The target is the HTH-type transcriptional regulator AlkX C-terminal Actinobacteria domain-containing protein from Nocardioides albidus.

Target sequence: MLVGHADDPRTGLEEGLRLFLETAAEDPLIGRVRSGDAHHDLVRIVTTDAAPLLVRVAEHLETAATAAWPHVDPATRGELARVLARLAVGYVTMPPEYDDSPAAIAAGLSVLLAPR

Starting minibinder sequence: MSEEEKRKEREAAEQFKDFRSDNPEDIKVNAENNIEKFKKKYEEILKKYPNMPEEQKKLLKFIKEFYIELKEELIQ

The two are predicted to dock like this:
């Protein structure tokens, strides 16, 4: 199925997640963080000292989280945003341990994030 | 990936490395260019899937804004 179904309810989400993962994998700045060839301050900020980054990112995304989960209570919504931020940082800063492609990861994430 | 594609990727990485991450202005310009490229591709996906459910569009917007915020934090 080369074209796929543009009307499939998860195909667009899956492609968007794939774009995110592929863009991160090909980003020269991110690539240097992943390989350890970046400035040590950059590596530290996304690994051993990542809490301030995750807090700031989650704060900036509160409006987007509200739009994404409008029927979830605010405290739980904040936890979901932080969980997503941690997952995203992990996929951005660390290559997969197996030969999981961005397409395979995006397929799994789309099922998790938009079941059915 | 072909050997030619691998070589081009190494050459692109070396050019970025030659600008040195120590130069804040080069880091910022490169990050802004990569963000704009990402935004264009994101918009292309929205056009390709106009019937995407709104909940999914909002979730993709979350992911897009996350990537942008992360990049901005990394260049500080």
């Amino acid at each position: 199925m080369l074209v796929g179904h543009a009307d499939d309810p998860r195909t667009g989400l899956e492609e968007g997640l794939r774009l995110f993962l592929e863009t991160a994998a090909e980003d020269p700045l991110i690539g240097r963080v992943r390989s350890g060839d970046a400035h040590h301050d950059l590596v530290r900020i996304v690994t051993t000292d990542a809490a301030p980054l995750l807090v700031r990112v989650a704060e900036h995304l509160e409006t987007a989280a509200t739009a994404a989960w409008p029927h979830v209570d605010p405290a739980t919504r904040g936890e979901l945003a932080r969980v997503l931020a941690r997952l995203a940082v992990g996929y951005v800063t660390m290559p997969p341990e197996y030969d999981d492609s961005p397409a395979a990861i995006a397929a799994g994430l789309s099922v998790l994030l938009a079941p059915r | 990936m072909s050997e030619e594609e691998k070589r081009k990727e190494r050459e692109a990485a070396e050019q970025f490395k030659d600008f040195r991450s120590d130069n804040p202005e080069d880091i910022k310009v490169n990050a802004e260019n990569n963000i704009e490229k990402f935004k264009k591709k994101y918009e292309e996906i929205l056009k390709k899937y106009p019937n995407m459910p709104e909940e999914q569009k909002k979730l993709l917007k979350f992911i897009k804004e996350f990537y942008i915020e992360l990049k901005e934090e990394l260049i500080q």

Nothing here has been tested at the bench, so every structure and every effect on binding is a model's prediction.

We begin with F to V at position 62 of the binder, and binding is expected to decrease relative to the starting design, our incumbent. In the binder's third helix, F62 rests against the target's L61, A81 and L84. Valine keeps L61 and meets H60 but lets go of A81 and L84, probably because it is too short to span this hydrophobic patch. We keep F62.

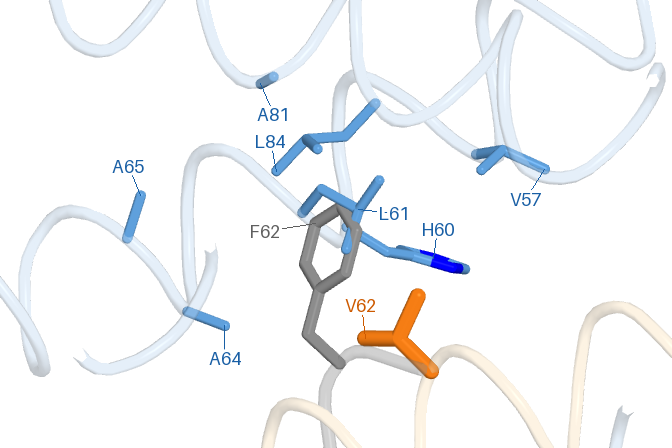
F to V at position 62 near the target's L61, A81 and L84, with the old side chain gray, the new one orange and target residues blue. Throughout, dashed lines are the polar contacts of just the one model drawn; the discussion ignores those that don't recur across predictions.

When you put F to V at position 38 into the binder, predicted affinity falls sharply. F38, in the second helix, lies against the target's L19 and T23. With valine, the model cannot place the binder reliably, which suggests that the broad ring is an anchor. The incumbent stays.

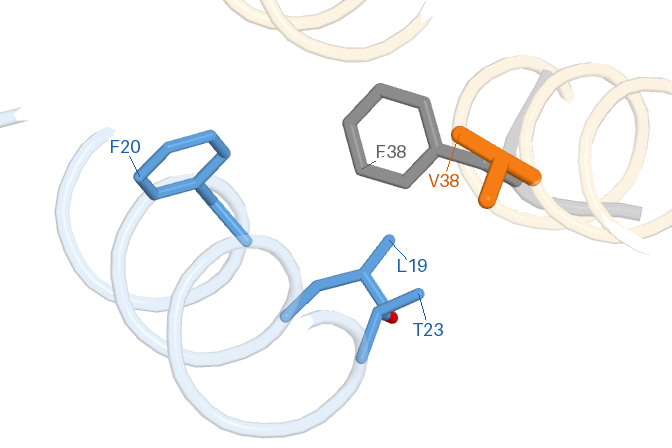
F to V at position 38, beside the target's L19, F20 and T23.

With E to S at position 65, E to P at position 69 and L to Y at position 74, modelled binding weakens greatly. In the incumbent's third helix, E65 only grazes the target, E69 hydrogen-bonds to the target's H60, and L74 touches the target's L29. The variant has no trustworthy bound structure and is dropped. Proline tends to disrupt helices, making it a suspect, but we cannot separate the edits.

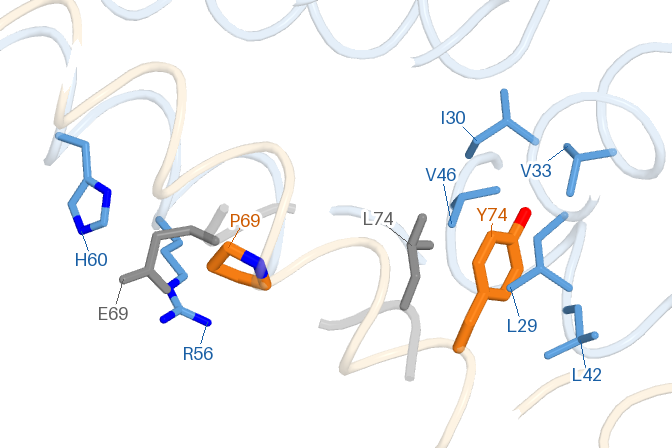
L to Y at position 74 and E to P at position 69, with the target's L29, L42, R56 and H60.

A binder with P to V at position 53 and I to V at position 63 is predicted to be much weaker than the incumbent. P53, in a loop, just brushes the target's P9, while I63, in the third helix, leans on the target's F20. No convincing complex emerges, so we keep neither edit. A looser loop or a shortened hydrophobic side chain could be responsible.

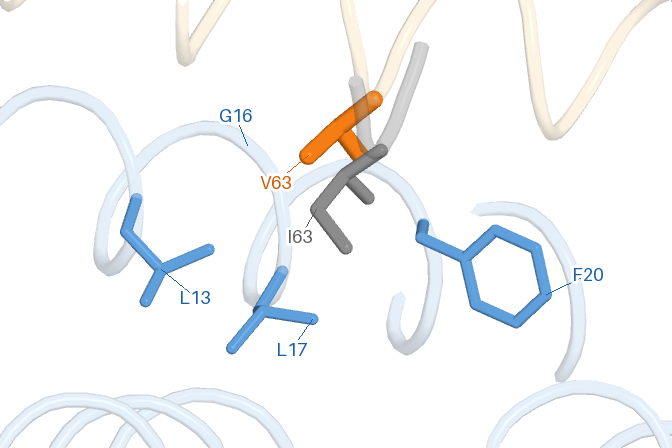
I to V at position 63, facing the target's L13, G16, L17 and F20.

Once we consider F to S at position 38, binding is expected to drop far below the incumbent's. Small, polar serine replaces the ring that covers the target's L19 and T23, and the binder's placement again becomes uncertain. Since hydrophobic valine fares badly too, size and shape probably matter here. F38 remains.

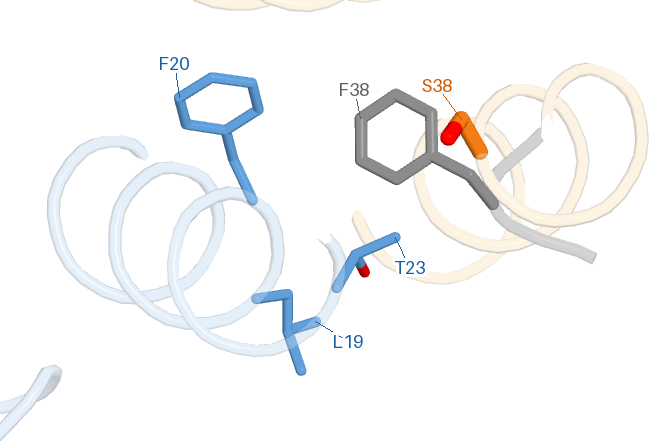
F to S at position 38, beside the target's L19, F20 and T23.

Put K to Q at position 58 into the binder, and predicted affinity rises. The lysine, in the third helix, touches the target's A68, whereas glutamine settles against A64 and A67. A shorter, uncharged side chain may sit more comfortably on these alanines, which offer no partner for a charge. This variant becomes the incumbent.

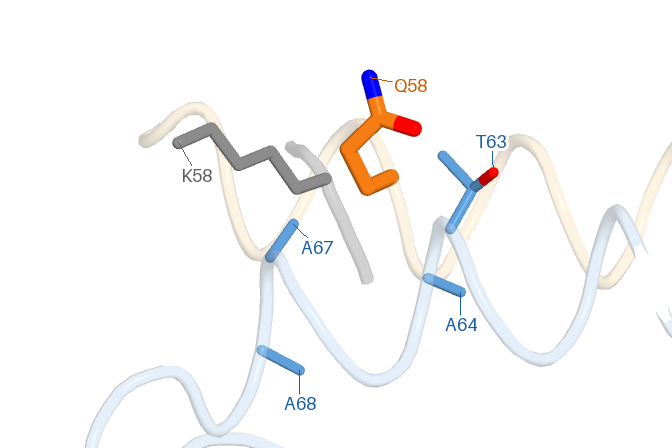
K to Q at position 58, near the target's A64, A67 and A68.

With Y to N at position 49, computed binding weakens severely. From the loop after the second helix, Y49 covers the target's T11, G12 and E15 and hydrogen-bonds to E15. Asparagine leaves the model unsure where the binder sits. It can form hydrogen bonds too, but presumably lacks the reach and flat surface needed here. We keep the tyrosine.

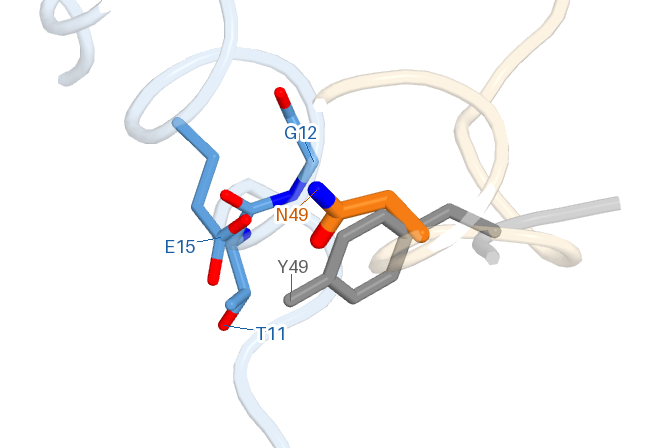
Y to N at position 49, with the variant laid onto the earlier design's pose near the target's T11, G12 and E15.

A binder with L to Q at position 59 is predicted to be stronger than the incumbent. The leucine, in the third helix, contacts the target's A68 and L113. Glutamine lies against L13, A68 and W69 and hydrogen-bonds to the backbone of A68, something leucine's side chain cannot do. The binder also shifts, its K41 gaining a salt bridge to the target's E26 as its K48 loses one to E15, so the benefit may not be purely local. We carry Q59 forward.

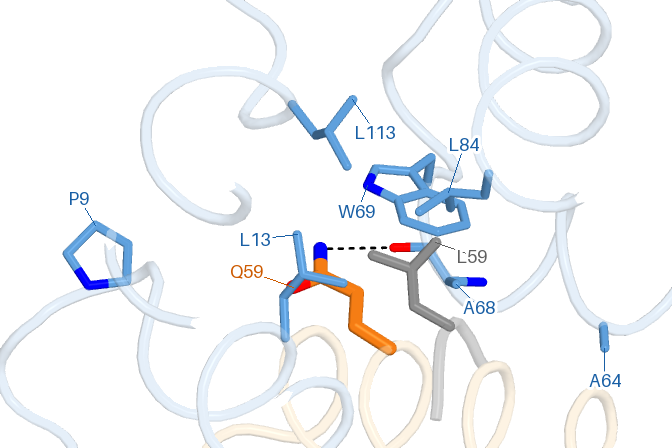
L to Q at position 59, among the target's L13, A68, W69 and L113.

Once we make Y to F at position 42 and F to Y at position 66, binding is expected to decrease. Either ring at 42, in the second helix, only skims the target's L19. At 66, in the third helix, tyrosine gives up the target's F20 and L61 and picks up V89. A hydroxyl may be unwelcome in so nonpolar a pocket, though this step does not isolate it. The incumbent stands.

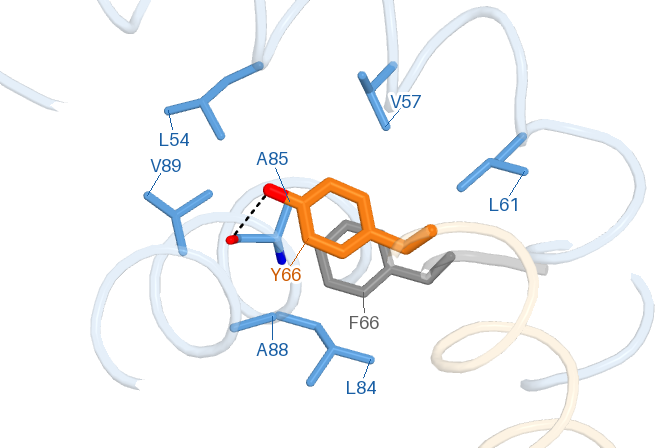
F to Y at position 66, among the target's V57, L61, A85, A88 and V89.

When you put I to F at position 63 into the binder, predicted affinity falls. I63 nestles among the target's L13, G16, L17 and F20. Phenylalanine keeps these and adds L84, but the binder's M52 loses the target's A6 and G12. The bulkier ring may unsettle the neighbouring fit, so an added contact need not mean a gain. I63 stays.

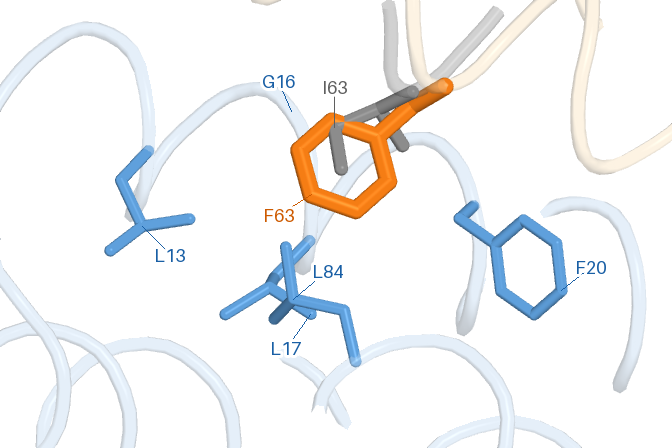
I to F at position 63, among the target's L13, G16, L17, F20 and L84.

With F to Y at position 16, N to V at position 30 and F to L at position 66, modelled binding improves. Positions 16 and 30, in the first and second helices, have no stable contact in the incumbent. Now Y16 reaches the target's D37 and V30 meets its P28. L66 gives up the target's F20 and V57 and gains L84, which the binder's I63 now touches too. Leucine may let the helix seat better, but the credit belongs to the set, and all three edits go forward.

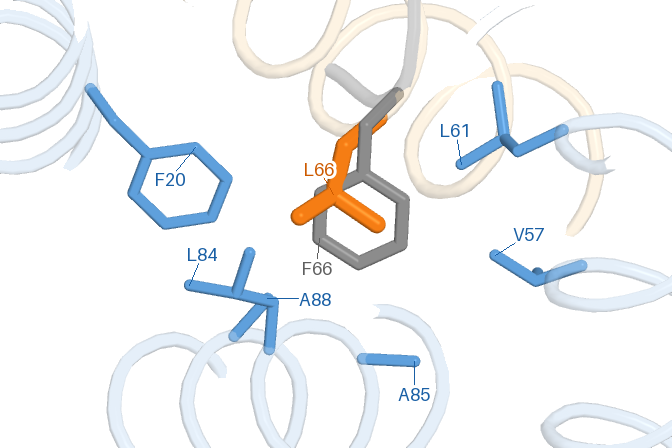
F to L at position 66, among the target's L61, L84, A85 and A88.

A binder with Y to I at position 67 is predicted to be far weaker than the incumbent. Y67, in the third helix, lies across the target's F20, T23 and A24 and hydrogen-bonds to D27. Isoleucine retains only F20. The site appears to want both a broad ring and a polar tip, so we keep Y67.

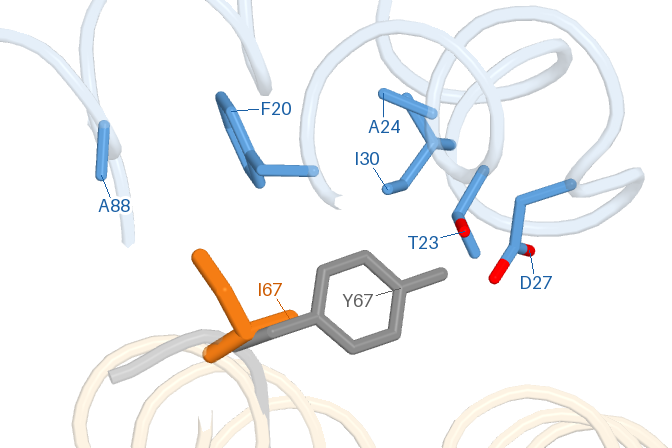
Y to I at position 67, near the target's F20, T23, A24 and D27.

Once we combine R to M at position 20, L to Y at position 66 and E to G at position 73, binding is expected to decline. M20, in a loop, presses on the target's L29 and R32, where arginine made little contact. Y66 hydrogen-bonds to the backbone of the target's A85 but loses L84. Glycine at 73 forfeits a salt bridge to the target's R56 and may destabilize the third helix. Those losses could outweigh the gains, and we keep none of the edits.

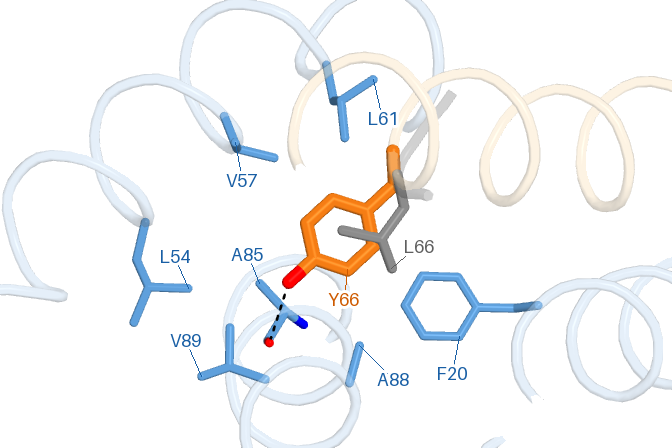
L to Y at position 66, among the target's F20, V57, L61, A85 and A88.

Put N to Y at position 34 and E to A at position 69 into the binder, and predicted affinity rises. In the second helix, N34 touches only the target's D27, while tyrosine spreads over E26, D27 and P28. A69 trades the hydrogen bond to the target's H60 for a nonpolar contact with V57, so that bond appears dispensable. Either edit could drive the gain, and both enter the incumbent.

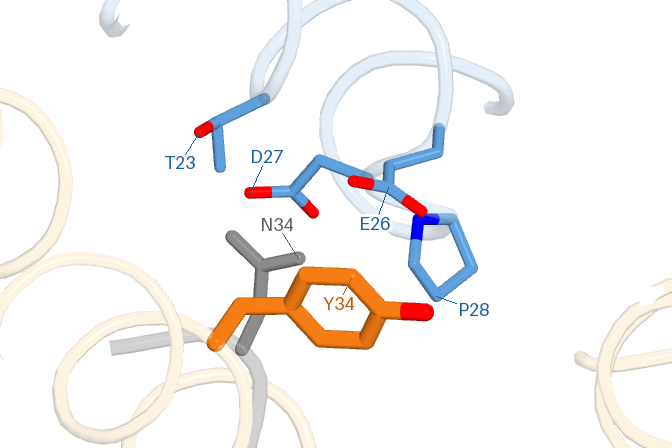
N to Y at position 34, beside the target's E26, D27 and P28.

With A to M at position 69, computed binding holds about steady. Methionine reaches past the target's V57 to H60 and L61, while some contacts elsewhere slip, including that of the binder's Y16 with the target's P28. There seems to be room for a longer side chain but little reward. We stay with alanine.

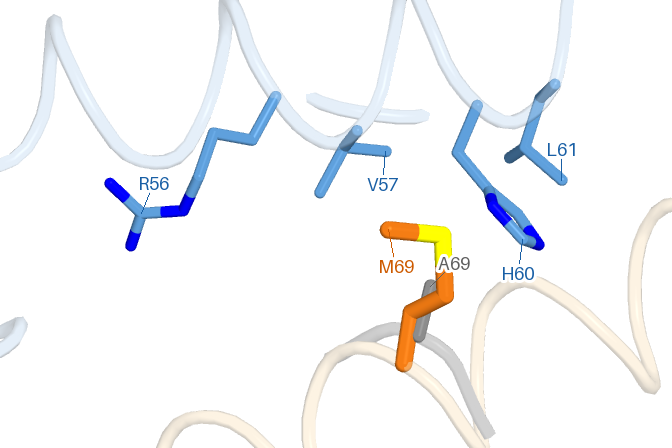
A to M at position 69, near the target's V57, H60 and L61.

A binder with K to L at position 17 and E to L at position 36 is predicted to be comparable to the incumbent. These positions, in the first and second helices, make no lasting contact with the target before or after. Hydrophobic side chains presumably add little when they have nothing to bury against, and the incumbent is unchanged.

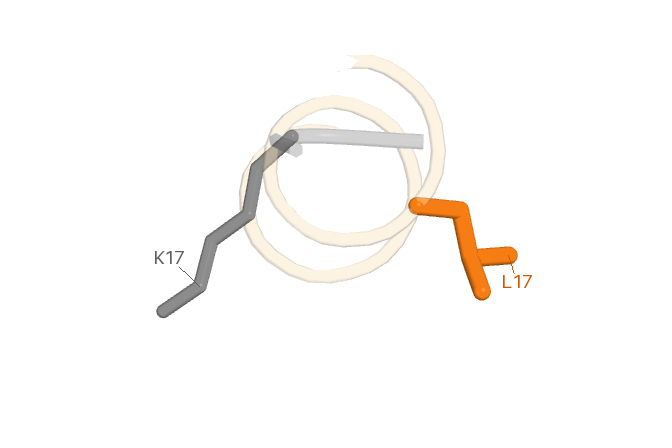
K to L at position 17, with the old binder laid onto the new pose and no target residue close enough to draw.

Once we make L to F at position 66 and L to M at position 70, binding is expected to decrease. F66 regains the target's F20 and V57 but loses L84. A turn along the helix, M70 leaves the target's F20 and A88 for V92. The two leucines may fit this surface better together, and we keep both.

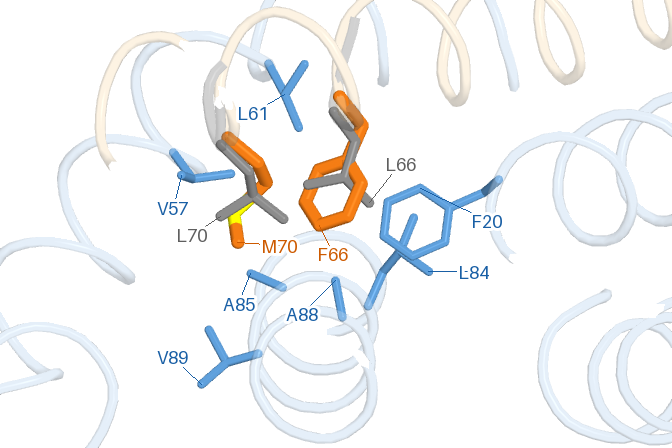
L to F at position 66 and L to M at position 70, near the target's F20, L61, L84 and A88.

When you put in K to L at position 17, I to F at position 63 and E to L at position 65, predicted affinity falls steeply. L17 now touches the target's P28, F63 has the same neighbours as isoleucine, and L65 remains peripheral. Elsewhere, the binder's S21 and D22 lose their hydrogen bond and salt bridge to the target's R32. F63 was unfavorable on its own and may contribute, but its contacts do not explain so large a drop. The incumbent stays.

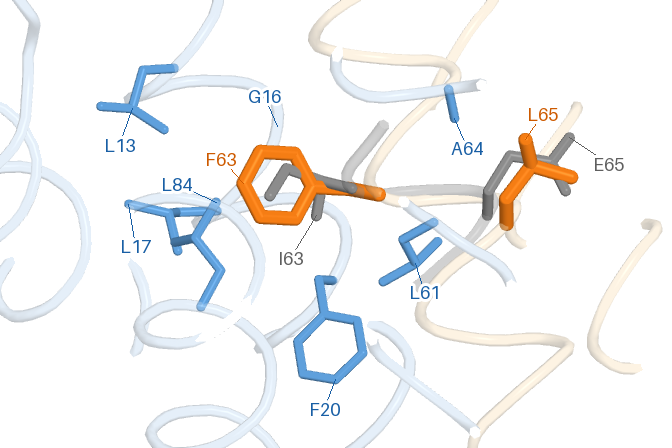
I to F at position 63 and E to L at position 65, near the target's L13, F20, L61 and L84.

The best design overall is therefore the incumbent, which carries Y16, V30, Y34, Q58, Q59, L66 and A69. It has a confidently modelled interface and is predicted to bind far better than the starting design.

Final sequence: MSEEEKRKEREAAEQYKDFRSDNPEDIKVVAENYIEKFKKKYEEILKKYPNMPEEQKQQLKFIKELYIALKEELIQ

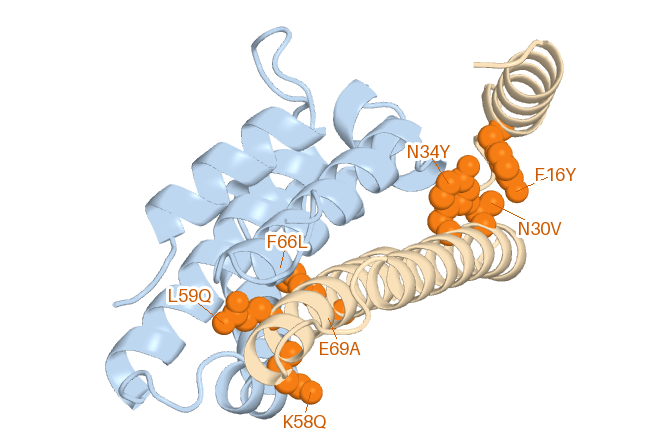
The whole final complex, with the target pale blue, the binder pale orange and the side chains that differ from the start as orange spheres.

So what does this target want? The predictions favor a hydrophobic face on the binder's third helix, with side chains sized to their sites. That means F62 against the target's L61, A81 and L84, and I63 against its L13, G16, L17 and F20. Leucine is favored at 66 and 70, though those positions were only edited in combination.

They also favor rings at the binder's 38, 49 and 67: phenylalanine over the target's L19 and T23, and tyrosines that hydrogen-bond to its E15 and D27. Near the target's A68, neutral glutamine is preferred at 58 and 59, the latter bonding to the backbone. Y16, V30 and Y34 gather around the target's P28, although none was tested alone, and position 69 accepts alanine or methionine. Salt bridges from the binder's D22 and E73 to the target's R32 and R56 look worth preserving.

The predictions argue against shrinking the rings at 38, 49, 62 or 67 and against enlarging I63 to phenylalanine. More tentatively, they discourage aromatics at 66 and proline or glycine within the third helix. Hydrophobic residues added away from the target bring no predicted gain.